Biochemist: The target is a single-stranded DNA-binding protein from Enterococcus, possibly just one domain of it, and the binder is a nanobody.

Target sequence: LWFNQYCNLRETTYMRRADLFYQLINELDNLLVNDEFMISDMFKGFVWKKVSKADRLWLGREFLNKVKNNEVKNIKIMEKTSSNKQMYKKI

Starting nanobody: QVQLQESGGGLVQAGGSLRLSCAASGRSISTYWMGWFRQAPGKEREFVATIHRGGLYTYYTDSVKGRFTISRDNAKNTVYLQMNSLKPDDTAVYYCAAVEDYSASSRYPEGVDYWGQGTQVTVSS

Folding the sequences together gives this model.
Amino acid sequence: LWFNQYCNLRETTYMRRADLFYQLINELDNLLVNDEFMISDMFKGFVWKKVSKADRLWLGREFLNKVKNNEVKNIKIMEKTSSNKQMYKKI
Amino acid sequence: QVQLQESGGGLVQAGGSLRLSCAASGRSISTYWMGWFRQAPGKEREFVATIHRGGLYTYYTDSVKGRFTISRDNAKNTVYLQMNSLKPDDTAVYYCAAVEDYSASSRYPEGVDYWGQGTQVTVSS
Repeated sequence: LWFNQYCNLRETTYMRRADLFYQLINELDNLLVNDEFMISDMFKGFVWKKVSKADRLWLGREFLNKVKNNEVKNIKIMEKTSSNKQMYKKI
Repeated sequence: QVQLQESGGGLVQAGGSLRLSCAASGRSISTYWMGWFRQAPGKEREFVATIHRGGLYTYYTDSVKGRFTISRDNAKNTVYLQMNSLKPDDTAVYYCAAVEDYSASSRYPEGVDYWGQGTQVTVSS
């Protein structure tokens, strides 16, 4: 019983962060070539405002690293906005 | 529904290479995330690799990263797994997998929507 509860809690926690990443990747399908975006654009506003600051920072770092490592393809890293938000472009 | 059939398995010496193919029929794979799982004797089926429906993202389990490459050709309705630098620990039945709505649960067998029949890969020392 404890083992099952521990595994379920850990799976639920992992699935939330990883699900943010997979939702981001899936939403990229809706962009046209040359569309520019920041990560927050890829979520509904009411969903995004419920995402914790820690998870937002994790998602930002994870996506940037995977673009840099060519694990997410066809995305160009753009200059940050004046408010210091990381921008991307679908290519 | 989509039907998946793997091919290209066989016996190979350690350090060798194999290329697995997964031919799909019944439906285009263009809307699916495709992937590979494997099952060694006496073990549970485990995730190997996945590729986004448009090819924008690939992910590999740590033990195969750098050695295996997943790819897809939507025009041929086919997914590939290029396996290089094979090790005896890679010996398993390899299964093609298709997923409609990819999520973290899709890294587990329970999150897969369609399975192939499997192809045996045996790596001798």

Where is the site?

Structural biologist: It is mainly helical, spanning the target's Tyr14 to Asp29 and Lys66, with a loop at Glu71 to Lys73 and Ile75 in a strand. Numbering is sequential along each chain, without an antibody scheme. All structures and effects on binding here are a prediction model's informed guesses, not measurements.

Biochemist: What does Y57F in CDR2 do?

Structural biologist: The modelled interaction gets stronger, and this design becomes the reference. The ring still rests against the target's Phe21, Lys66 and Val72, though it loses contact with Glu71. This largely nonpolar patch probably suits a ring without a hydroxyl.

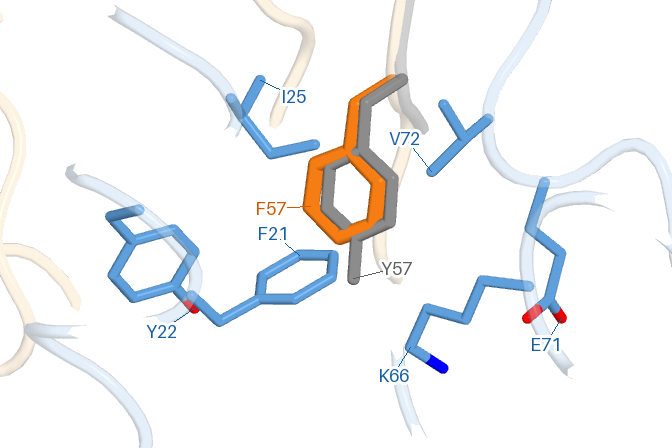
Y57F beside Phe21, Lys66, Glu71 and Val72, with the old side chain gray, the new one orange and target residues blue. Each close-up shows one of several predicted models, with close polar atoms joined by dashes; the text follows the consensus of the predictions, so the two can differ.

Biochemist: And R53H, also in CDR2?

Structural biologist: Predicted affinity is far lower. Arg53 forms a salt bridge with the target's Asp29 and a hydrogen bond to Asn26. Histidine is shorter and mostly neutral, so it probably cannot replace them, and no reliable complex emerges.

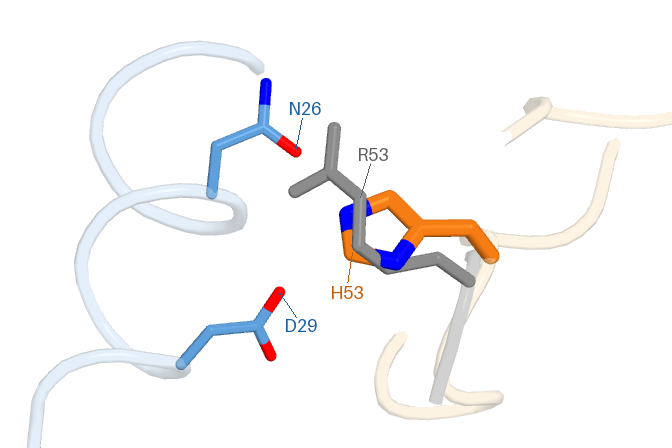
R53H with target Asn26 and Asp29.

Biochemist: What about A104P in CDR3?

Structural biologist: The modelled interaction gets much weaker. Ala104 sits against the target's Met15, and its backbone hydrogen-bonds to Asp19. Proline lacks an amide hydrogen and constrains the loop, either of which could spoil that fit. Its binding position is uncertain.

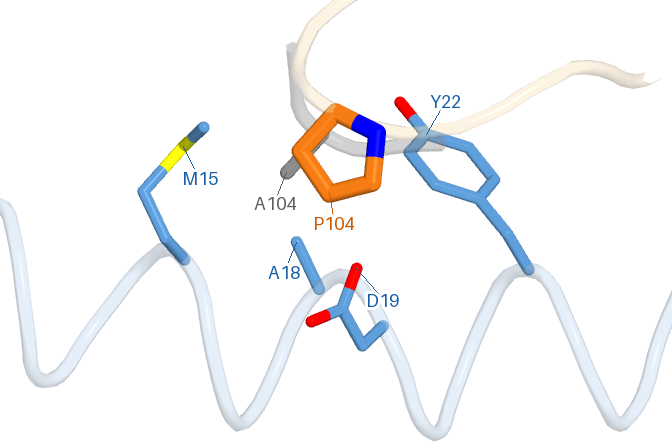
A104P near target Met15, Ala18 and Asp19.

Biochemist: How does H52Y in CDR2 fare?

Structural biologist: It brings a large drop in predicted affinity. His52 lies against the target's Ile25 and hydrogen-bonds to Asp29. Tyrosine may be too long to do both, though the model offers no trustworthy arrangement to inspect.

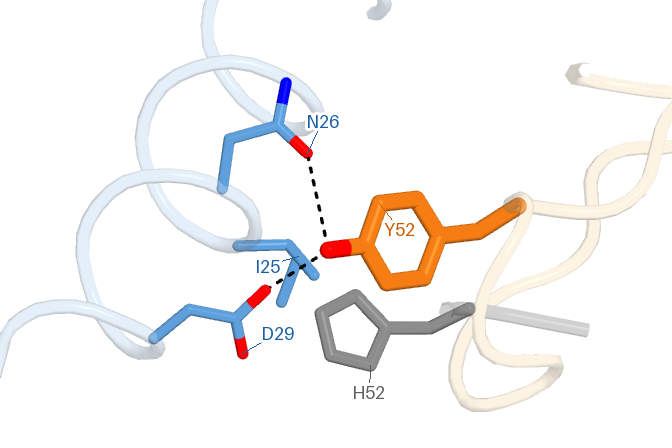
H52Y with target Ile25, Asn26 and Asp29.

Biochemist: And L56M in the same loop?

Structural biologist: Predicted affinity is higher, so the reference now includes Met56. Both residues make a backbone-to-backbone hydrogen bond with the target's Lys73. Leucine leans on Asn74, whereas methionine reaches Leu28 and Ile75. Its longer, flexible side chain seems to find better hydrophobic partners.

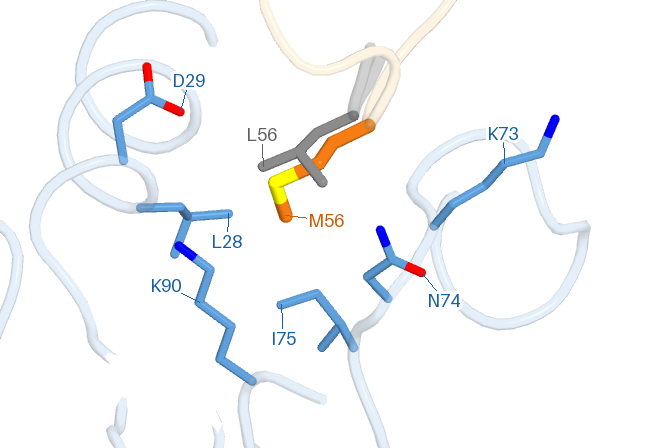
L56M among target Leu28, Lys73, Asn74 and Ile75.

Biochemist: What happens with R107Y in CDR3?

Structural biologist: The modelled interaction strengthens, and Tyr107 is carried forward. Arginine only grazes the target's Tyr22. Tyrosine hydrogen-bonds to it and lies against both it and Met15, which plausibly helps. Elsewhere, the binder's His52 gains contact with Asp29, Met56 trades Ile75 for Val72, and Trp33 fits less closely against Asn26.

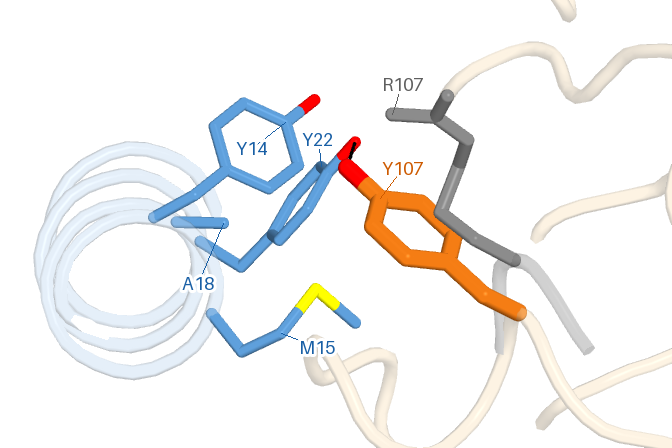
R107Y near target Tyr14, Met15 and Tyr22.

Biochemist: What does A104G do?

Structural biologist: Predicted affinity falls steeply. In the reference, alanine nestles against the target's Met15 and Ala18. Glycine makes a backbone hydrogen bond to Asp19 but loses both contacts, and the CDR2 contacts shift too. The missing methyl group and a looser backbone are likely causes.

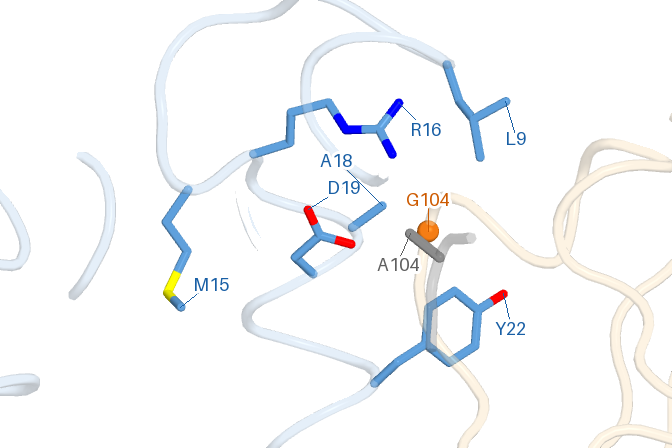
A104G beside target Met15, Ala18 and Asp19.

Biochemist: And next door, S103V?

Structural biologist: The modelled interaction is weaker. Serine and valine both merely skim the target's Asp19 and Tyr22, so local contacts don't explain it. Farther off, the binder's His52 sits less snugly against Asp29, and Met56 moves from Val72 to Ile75.

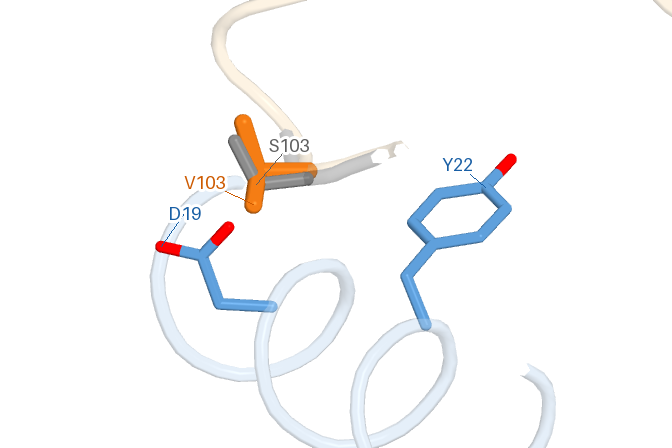
S103V with target Asp19 and Tyr22.

Biochemist: How about R53L?

Structural biologist: Predicted affinity is much lower, and the binder cannot be placed with confidence. Leucine has no charge to pair with the target's Asp29, so the lost salt bridge is the likely reason.

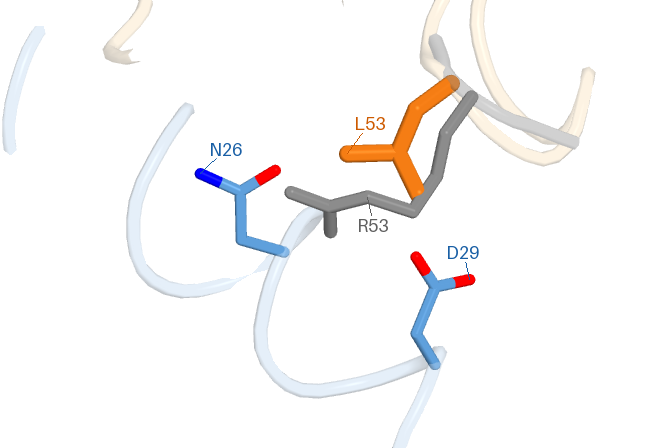
R53L facing target Asn26 and Asp29.

Biochemist: And R53H on the current reference?

Structural biologist: Again the modelled interaction is far weaker, with no dependable structure. The substitutions adopted since apparently cannot make up for losing arginine's pairing with the target's Asp29.

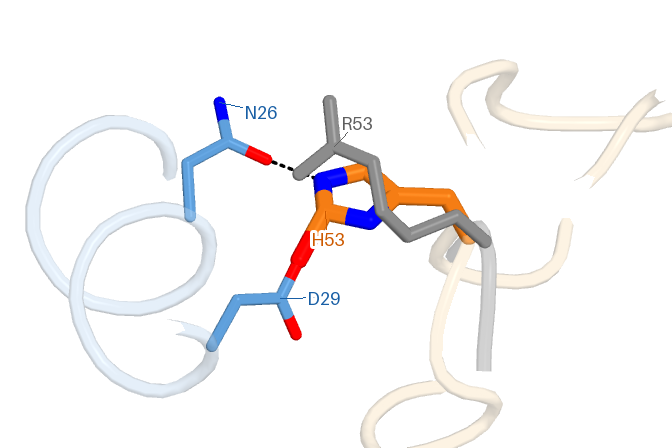
R53H in this design, with target Asn26 and Asp29.

Biochemist: What comes of F57V?

Structural biologist: A large loss of predicted affinity. Phe57 now contacts the target's Phe21, Tyr22, Lys66 and Val72, while valine only brushes Ile25, Glu71 and Val72. The binder's Tyr59 picks up contacts with Phe21 and Tyr22, but apparently cannot compensate. Valine seems too small for this space.

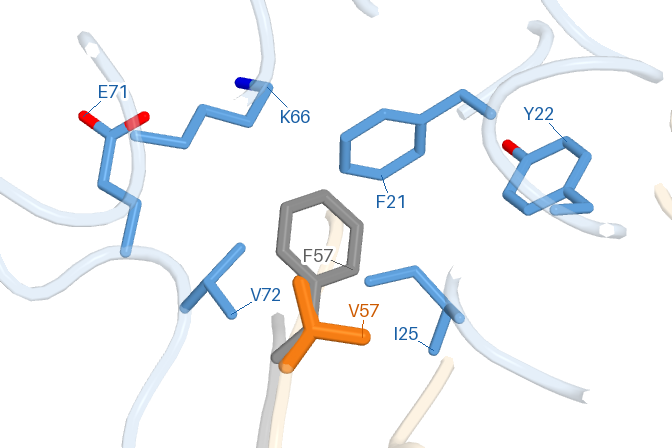
F57V among target Phe21, Tyr22, Ile25, Lys66 and Val72.

Biochemist: And Y107Q?

Structural biologist: Predicted affinity is about the same, and Tyr107 stays. Glutamine keeps the hydrogen bond to the target's Tyr22 without the ring's contacts with Met15 and Tyr22, and the binder's Met56 loses touch with Val72. The earlier gain may therefore owe more to that hydrogen bond, or to removing arginine, than to the ring.

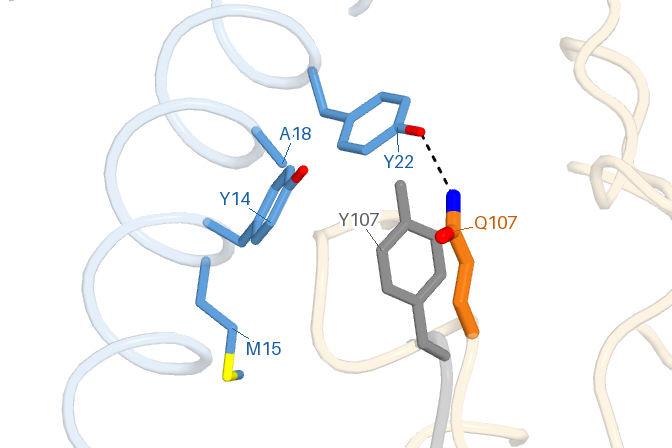
Y107Q near target Met15 and Tyr22.

Biochemist: What does F57E give?

Structural biologist: A much weaker modelled interaction, with the binder's placement in doubt. Glutamate would put a charge where the ring meets the target's Phe21, Tyr22 and Val72. Burying it there probably costs more than nearby Lys66 can repay.

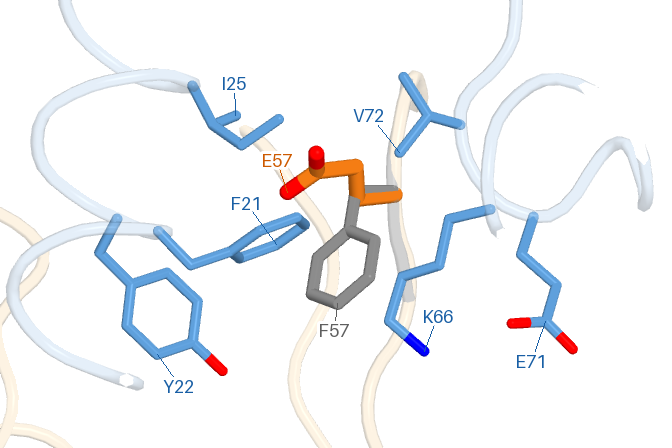
F57E laid onto the earlier design's pose, near target Phe21, Tyr22, Lys66 and Val72.

Biochemist: And F57W?

Structural biologist: Predicted affinity drops sharply, and no convincing complex is found. Tryptophan is aromatic too, but its double ring may be too bulky for the space phenylalanine fills between the target's Phe21 and Val72.

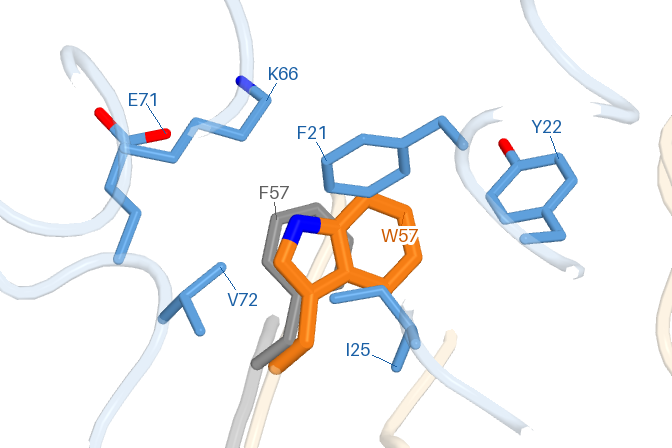
F57W among target Phe21, Tyr22, Lys66 and Val72.

Biochemist: What about Y59F in CDR2?

Structural biologist: The modelled interaction is essentially unchanged, so Tyr59 remains. Its hydrogen bond to the target's Tyr14 disappears, and phenylalanine has only a glancing contact with Tyr22. That bond seems to add little, perhaps because water serves as well.

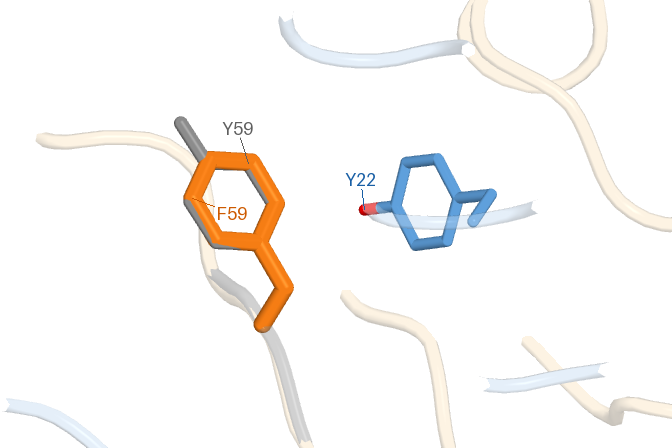
Y59F with target Tyr22, the old binder laid onto the new pose.

Biochemist: How does Y102D in CDR3 turn out?

Structural biologist: Predicted affinity is far lower. Tyr102 lies against the target's Tyr22, and its backbone hydrogen-bonds to Asn26. Aspartate removes the ring and brings negative charge toward a helix already carrying Asp19. Either could hurt, but the structure is too uncertain to say which.

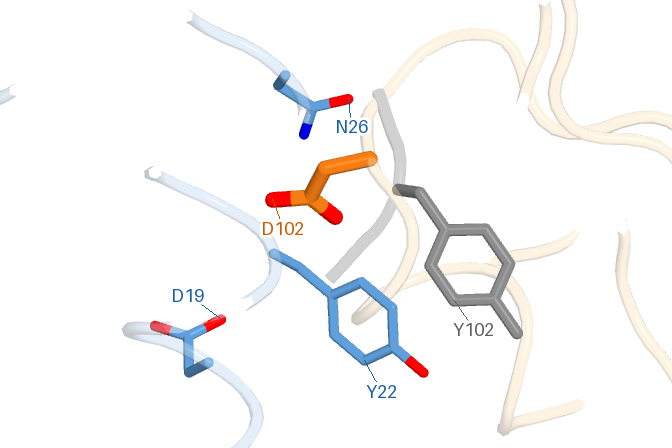
Y102D laid onto the earlier design's pose, near target Asp19, Tyr22 and Asn26.

Biochemist: And M56L, restoring the starting residue?

Structural biologist: The modelled interaction weakens. Leucine keeps the backbone hydrogen bond with the target's Lys73, but gives up Leu28 and Val72 for Asn74. That supports the idea that methionine's hydrophobic reach matters.

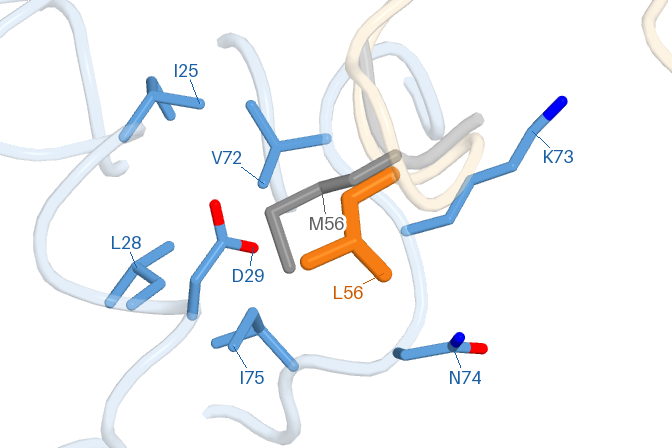
M56L among target Leu28, Val72, Lys73 and Asn74.

Biochemist: What does D101N in CDR3 do?

Structural biologist: Predicted affinity rises, making this design the reference. Both side chains hardly reach the target's Asn26, so contacts don't account for the gain. Removing a negative charge near a helix bearing Asp19 and Asp29 might help.

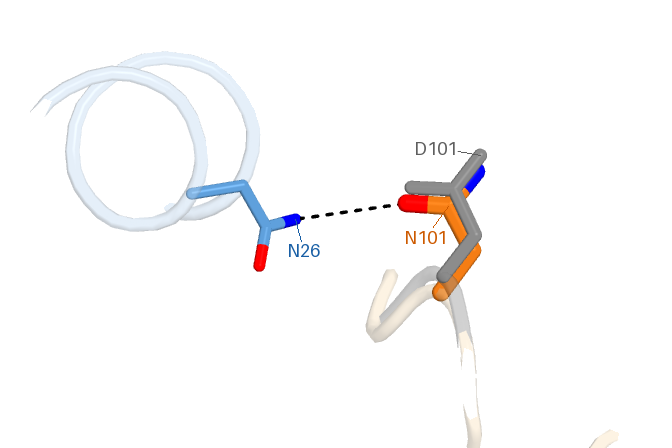
D101N beside target Asn26.

Biochemist: And G55H in CDR2?

Structural biologist: Predicted affinity is lower. Histidine, like glycine, makes only marginal contact with the target's Lys73. Meanwhile the binder's His52 loosens against Asp29, and Met56 loses Val72. Glycine may permit a loop shape that positions those neighbours.

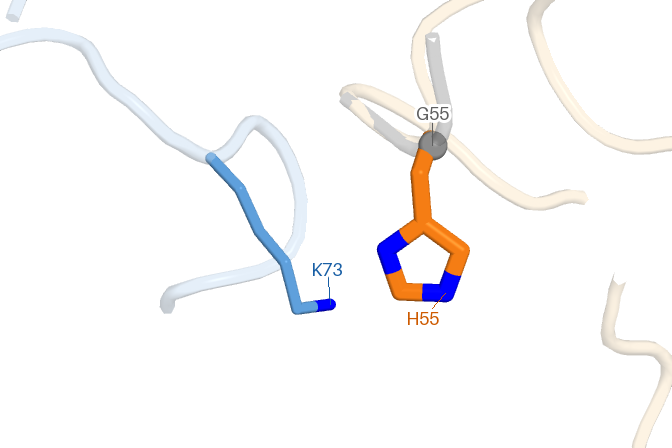
G55H next to target Lys73.

Biochemist: Which design is best overall?

Structural biologist: The one combining L56M, Y57F, D101N and R107Y. Its predicted affinity is far higher than the starting nanobody's, and its interface is modelled with confidence.

Final sequence: QVQLQESGGGLVQAGGSLRLSCAASGRSISTYWMGWFRQAPGKEREFVATIHRGGMFTYYTDSVKGRFTISRDNAKNTVYLQMNSLKPDDTAVYYCAAVENYSASSYYPEGVDYWGQGTQVTVSS

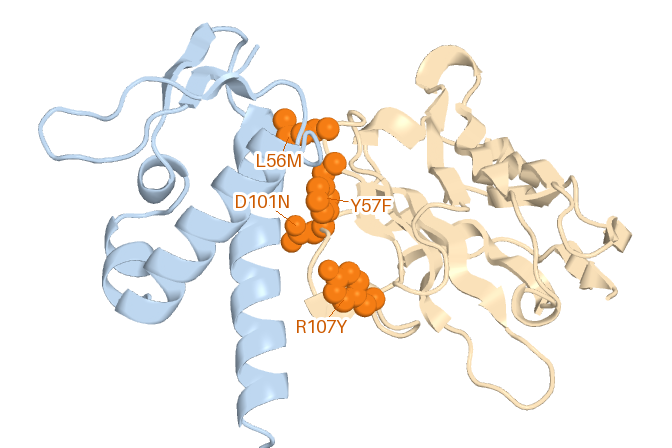
The whole final complex, with the target pale blue, the binder pale orange and side chains that differ from the start as orange spheres.

Biochemist: So what does this target want from a binder?

Structural biologist: The predictions favor nonpolar cover over the helical face, with well-placed polar anchors. In CDR2, they favor Arg53 and His52 engaging the target's Asp29, and methionine at 56 reaching Leu28 and Val72 while its backbone pairs with Lys73. Position 57 prefers phenylalanine against the target's Phe21, Tyr22, Lys66 and Val72.

In CDR3, they favor the ring of Tyr102 on the target's Tyr22, the small Ala104 against Met15, asparagine over aspartate at 101, and a neutral hydrogen-bonding partner for Tyr22 at 107, either tyrosine or glutamine. The binder's Trp33 also contacts Tyr22, Ile25 and Asn26, although no design varies it.

The largest predicted losses come from replacing Arg53, enlarging His52, putting a small, charged or oversized side chain at 57, aspartate at 102, and glycine or proline at 104. Histidine at 55 and valine at 103 are also best avoided, while the hydroxyl of Tyr59 appears dispensable.